# A Nanobody Against Archaeal SepF

The starting design was a 121-residue nanobody modelled against the cell division protein SepF from a Micrarchaeota archaeon.

Target sequence: MGLLDKIFGKSEKSESPDLSDIMESEGDVVNPPADFYVKRVDLRNEGDGDLAVKELVEKNIIILNVLPLTKQPNRLKGIIAKLKNHATKTNGDIALLSQSMILLTPANVKIVKTKKKQSGTVIS

Starting nanobody: EVQLVESGGRLVRTGGSLRLSCAASGRTSSLKMMGWFRQAPGKEREVVAAINVIVDLTWHADFVKGRFTISRDNAKNTVYLQMNSLKPEDTAVYYCAAIPIDNDTGIPDYWGQGTQVTVSS

None of these binders was made or tested; all structures and binding effects are predictions. Numbering is sequential along each chain, not by an antibody scheme.

The binder's CDR2 laid I54 and V55 against a target helix running through P73, L76, K77, I80 and K84, while its L57 reached target strand residues I94, L96 and I102. CDR1 met target T70, L96 and Q99, and I101 of CDR3 met target K71 and P73. Framework residues F37 and V47 lay against target L4 and F8.

Each round made one substitution in the working design, the best candidate up to that point.

## Round 1: T to P at position 58

Binder T58, in CDR2, only grazed target L96. For this binder, proline was predicted to help binding, and it was carried forward.

P58 made equally little contact, but the pose shifted. Binder N52 gained a hydrogen bond to the backbone of target Q99, while binder V47 and A50 lost contacts near the target's N-terminus. Proline restricts the backbone and may have steadied CDR2.

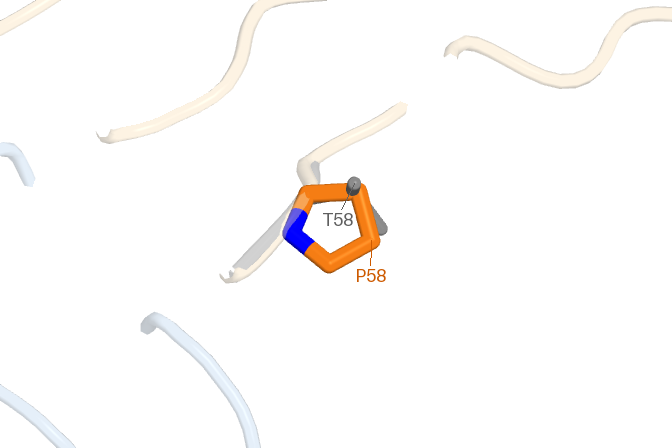
T to P at position 58, with the old side chain gray and the new one orange; target residues, blue in close-ups, are too distant to appear here. In every panel, a dashed line is a polar contact in that particular model; only those that persist from model to model count as bonds in the text.

## Round 2: K to D at position 32

Binder K32, in CDR1, brushed target T70 and Q99. The aspartate variant looked like a worse binder than the working design in the prediction, and was dropped.

D32 hydrogen-bonded to target Q99, but the binder moved and its N52 lost the bond to that residue's backbone. The charge reversal may have traded a useful arrangement for a poorer one.

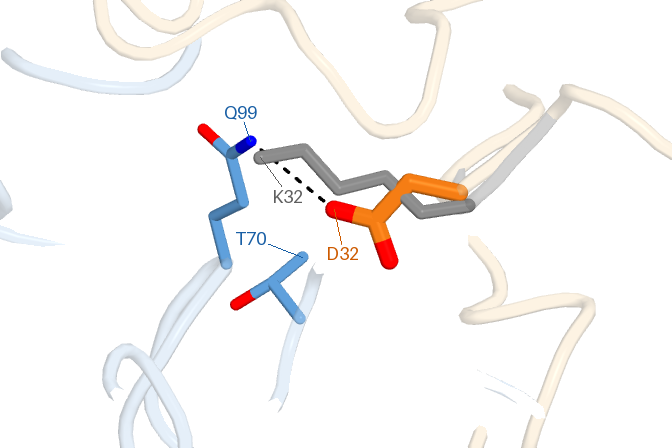
K to D at position 32, with target T70 and Q99.

## Round 3: I to L at position 54

Binder I54 rested against target P73 and L76. For the leucine variant, predicted affinity fell relative to the working design.

L54 kept target L76 but exchanged P73 for T70, and binder I101 also lost P73. Since the two side chains are isomers, the cost probably came from shape, with the relocated branch leaving the proline ring less well covered.

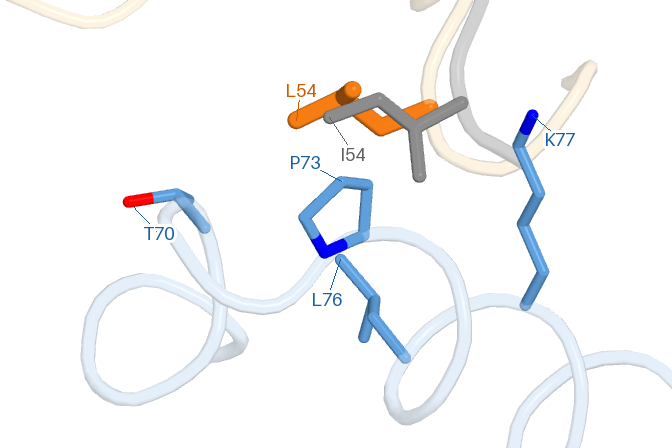
I to L at position 54, with target T70, P73, L76 and K77.

## Round 4: K to L at position 32

Leucine replaced the binder lysine that skimmed target T70 and Q99. Modelled binding deteriorated, so lysine stayed.

In a shifted pose, L32 made only glancing contact with target Q99. A hydrophobic side chain apparently found little to bury at this polar edge.

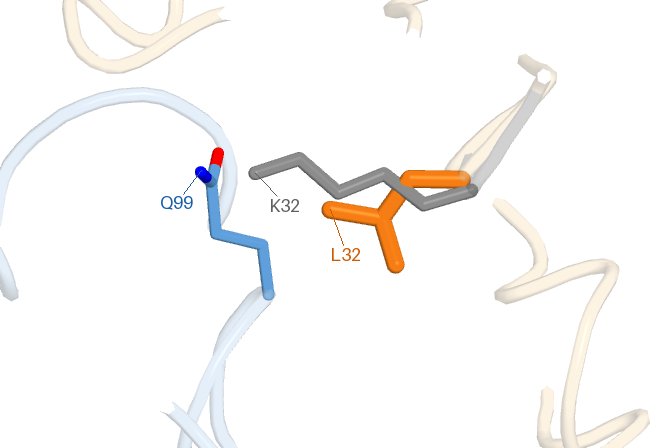
K to L at position 32, with target Q99.

## Round 5: K to V at position 32

The same lysine, lightly touching target T70 and Q99, became valine. Predicted affinity was severely compromised.

The variant had no reliable placement on the target. The lysine's sparse contacts did not explain so large a loss, though a β-branched residue may have distorted CDR1.

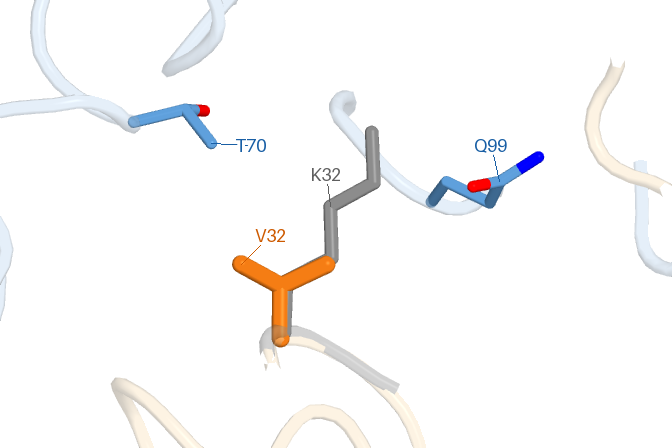
K to V at position 32, with target T70 and Q99.

## Round 6: M to L at position 33

Binder M33 lay against target Q99. Leucine was predicted to hinder binding and was not kept.

L33 still met Q99, but the pose changed: binder N52 lost its hydrogen bond, and binder L57 left target L96. Flexible, unbranched methionine may have accommodated the neighbouring contacts better.

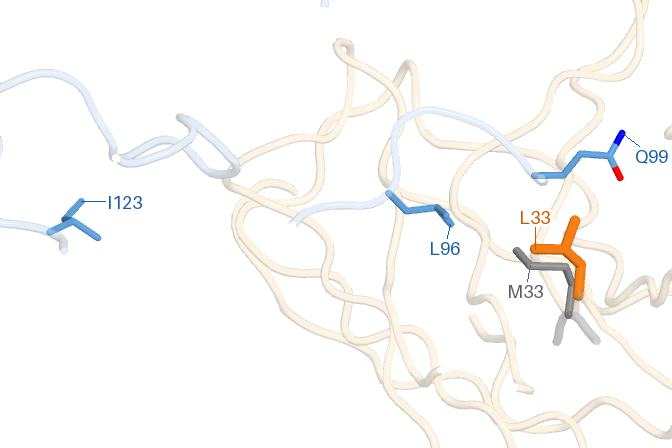
M to L at position 33, with target L96, Q99 and I123.

## Round 7: W to P at position 59

In the working design, binder W59 had only marginal contact with target L96. The proline variant looked like a far worse binder in the model.

No dependable pose emerged. Lost contact alone seemed an insufficient cause; a second consecutive proline, lacking a backbone NH, may have disrupted the binder's strand.

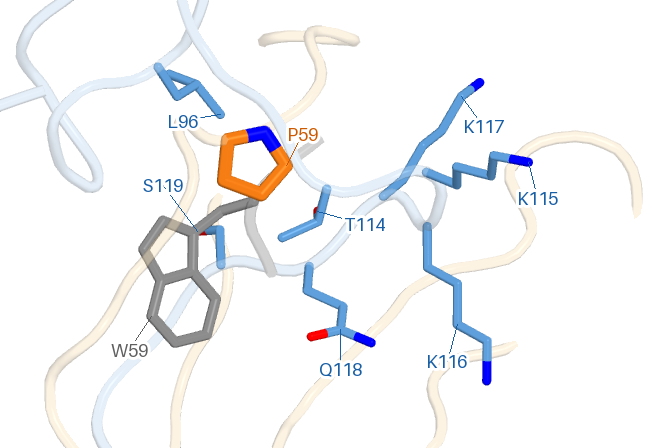
W to P at position 59, with target L96 and T114 through S119.

## Round 8: V to F at position 55

Binder V55 nestled against target L76 and I80, with a backbone hydrogen bond to target K84. With phenylalanine, computed affinity fell sharply.

The complex could not be modelled with confidence. The aromatic ring was probably too large for a spot on the helix that suited valine.

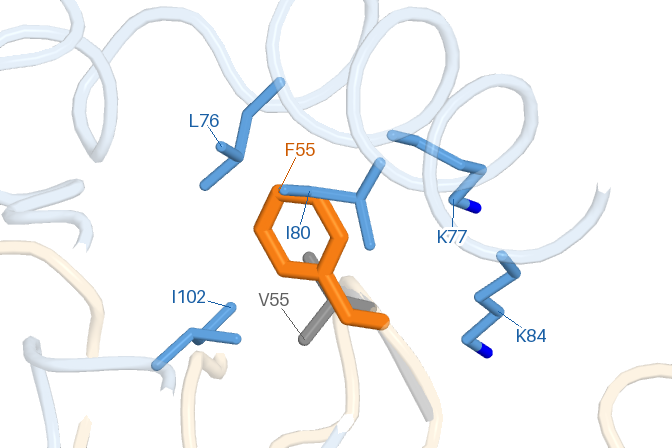
V to F at position 55, with target L76, I80 and K84.

## Round 9: I to K at position 101

Binder I101, in CDR3, covered target T70, K71 and P73. With lysine, predicted binding deteriorated greatly.

No trustworthy pose was found. The substitution likely sacrificed a fitted nonpolar contact while bringing positive charge close to target K71.

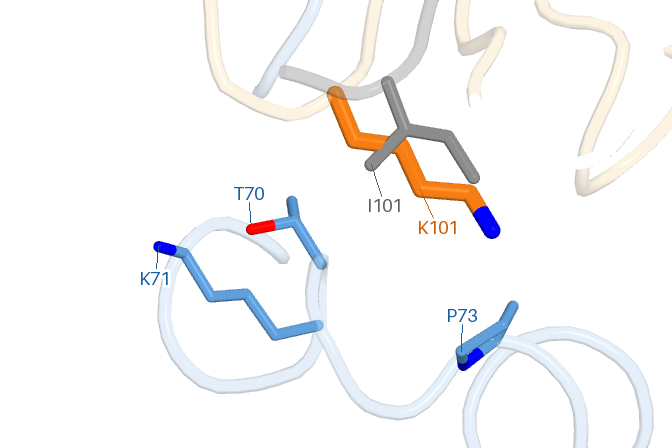
I to K at position 101, with target T70, K71 and P73.

## Round 10: I to F at position 54

Phenylalanine replaced the binder isoleucine seated on target P73 and L76. Expected affinity was badly compromised.

The variant found no convincing placement. Together with the leucine result, this suggested a site sensitive to shape and size, where hydrophobicity alone was not enough.

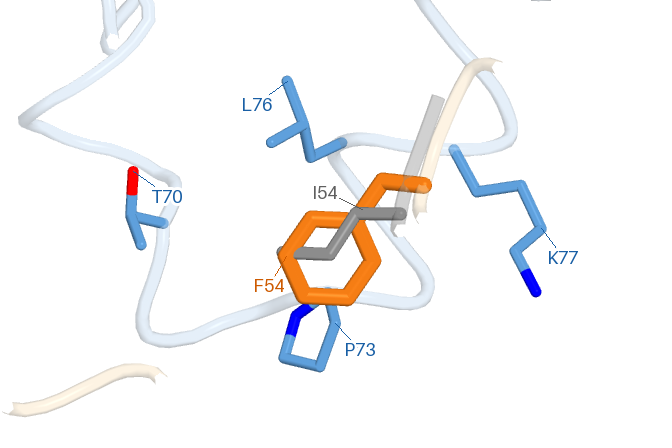
I to F at position 54, with target T70, P73, L76 and K77.

## Round 11: I to E at position 107

Binder I107, in CDR3, had no persistent contact with the target. Glutamate was predicted to help binding, and joined P58 in the working design.

E107 had no lasting partner either, and in the shifted pose binder N52 lost its hydrogen bond to target Q99. The contacts did not explain the gain. An acidic residue may simply have suited an exposed position near a lysine-rich target.

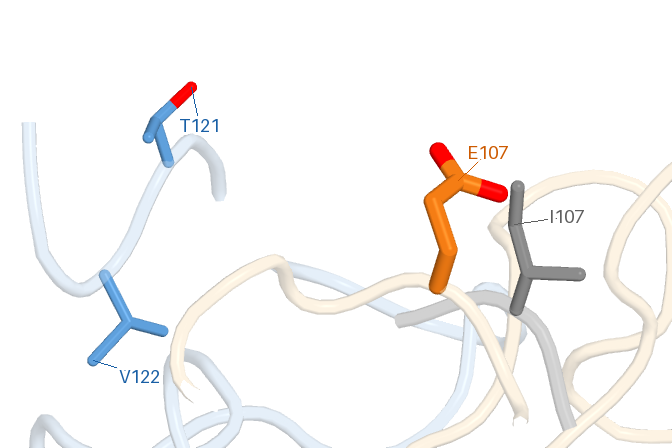
I to E at position 107, with target T121 and V122.

## Round 12: I to L at position 101

Binder I101 still spanned target T70, K71 and P73. In the prediction, the leucine variant looked like a much worse binder than the working design.

L101 retained only P73. The binder moved, its M33 left target Q99, and a new salt bridge from binder D104 to target K71 did not compensate. Isoleucine's branching appeared important for reaching all three residues.

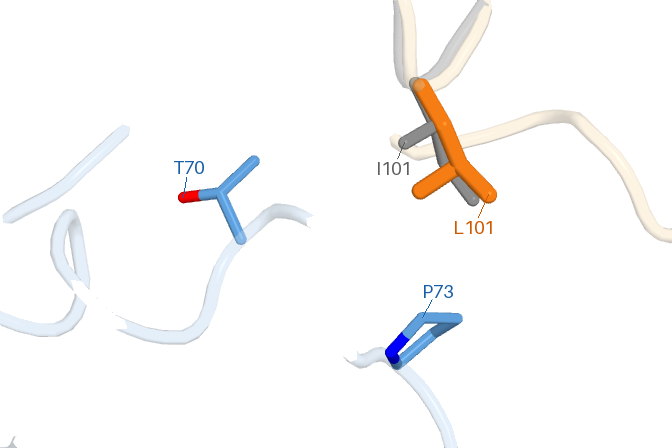
I to L at position 101, with target T70 and P73.

## Round 13: G to H at position 106

Binder G106 scarcely reached target Q99. For the histidine variant, predicted affinity fell, and glycine was retained.

H106 hydrogen-bonded to target D5 and Q99 and leaned against D5, so the contacts did not account for the decline. CDR3 may have needed glycine's backbone freedom.

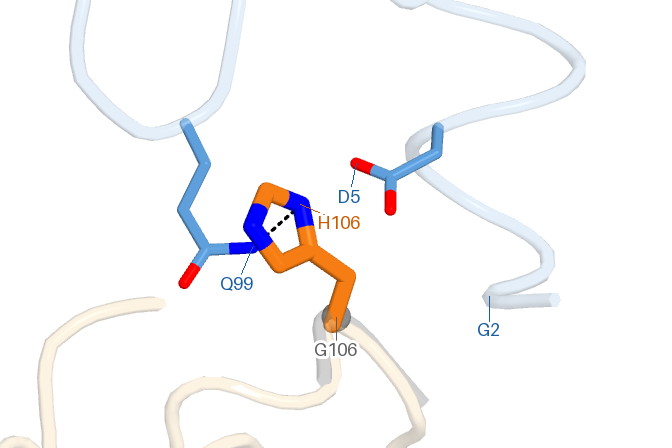
G to H at position 106, with target G2, D5 and Q99.

## Round 14: L to K at position 57

Binder L57 sat among target K84, I94, L96 and I102. With lysine, modelled binding deteriorated steeply.

No credible pose remained. Placing a charge in this largely hydrophobic patch, beside a target lysine, would probably have been costly.

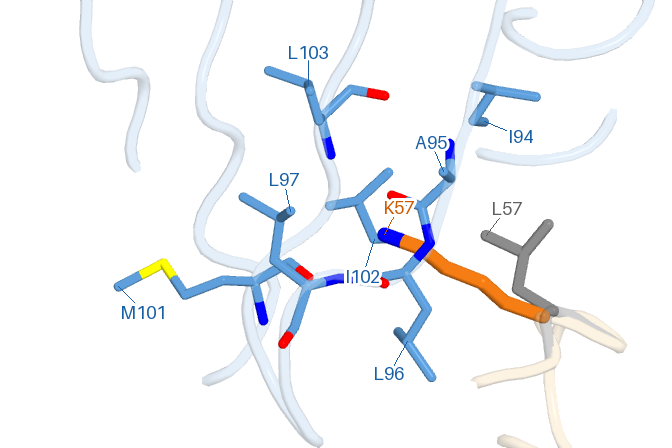
L to K at position 57, with target residues including I94, L96 and I102.

## Round 15: I to E at position 101

Glutamate replaced the binder isoleucine lying across target T70, K71 and P73. Predicted affinity was heavily compromised.

The variant could not be placed reliably, despite a charge complementary to K71. With lysine and leucine also faring badly, the site seemed to favor isoleucine's particular nonpolar shape.

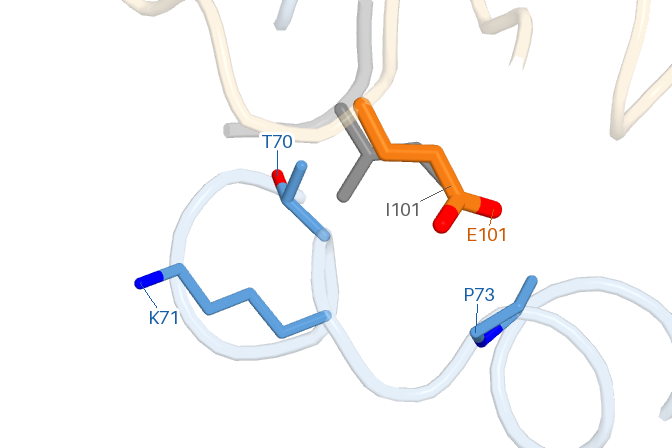
I to E at position 101, with target T70, K71 and P73.

## Round 16: N to H at position 52

Binder N52, in CDR2, rested on target L96. Histidine was predicted to help binding and was kept.

In an adjusted pose, H52 maintained that contact and restored the hydrogen bond to the backbone of target Q99. Its ring probably supplied both a packing surface and a suitably placed donor.

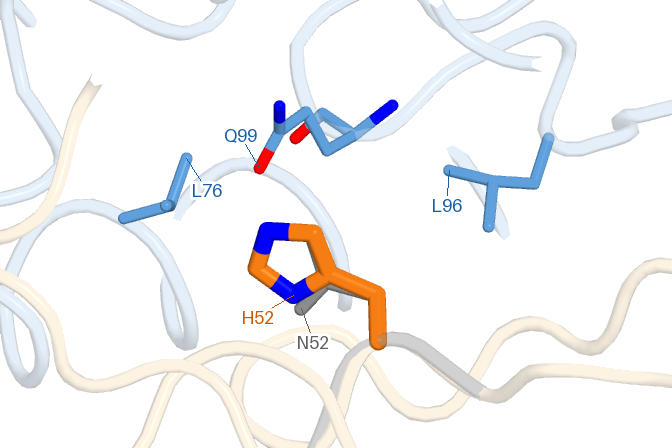
N to H at position 52, with target L76, L96 and Q99.

## The resulting design

The best design combined T to P at position 58, I to E at position 107 and N to H at position 52. It was predicted to bind far better than the start, with a confidently modelled interface.

Final nanobody: EVQLVESGGRLVRTGGSLRLSCAASGRTSSLKMMGWFRQAPGKEREVVAAIHVIVDLPWHADFVKGRFTISRDNAKNTVYLQMNSLKPEDTAVYYCAAIPIDNDTGEPDYWGQGTQVTVSS

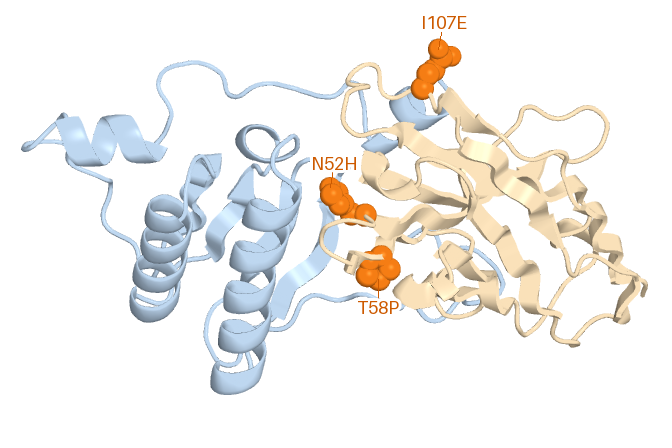
The final complex, with the target pale blue, the binder pale orange and the substituted side chains as orange spheres.

## What this target wants from a binder

The predictions favored closely fitted aliphatic side chains: binder I54 on target P73 and L76, binder V55 on target L76 and I80, binder L57 on target K84, I94 and I102, and binder I101 across target T70, K71 and P73. Around this core, binder H52 combined packing on target L96 with a hydrogen bond to target Q99, which binder M33 also touched. Binder V55 and D56 made backbone hydrogen bonds to target K84, and framework K65 lay against target K113 and T114.

At binder positions with little direct contact, the predictions preferred lysine at 32, proline at 58, tryptophan at 59, glycine at 106 and glutamate at 107. They disfavored phenylalanine at 54 or 55, lysine at 57, either charge at 101, proline at 59, and even conservative leucine substitutions at 33, 54 or 101. An added hydrogen bond or salt bridge was not in itself a sign of better predicted binding.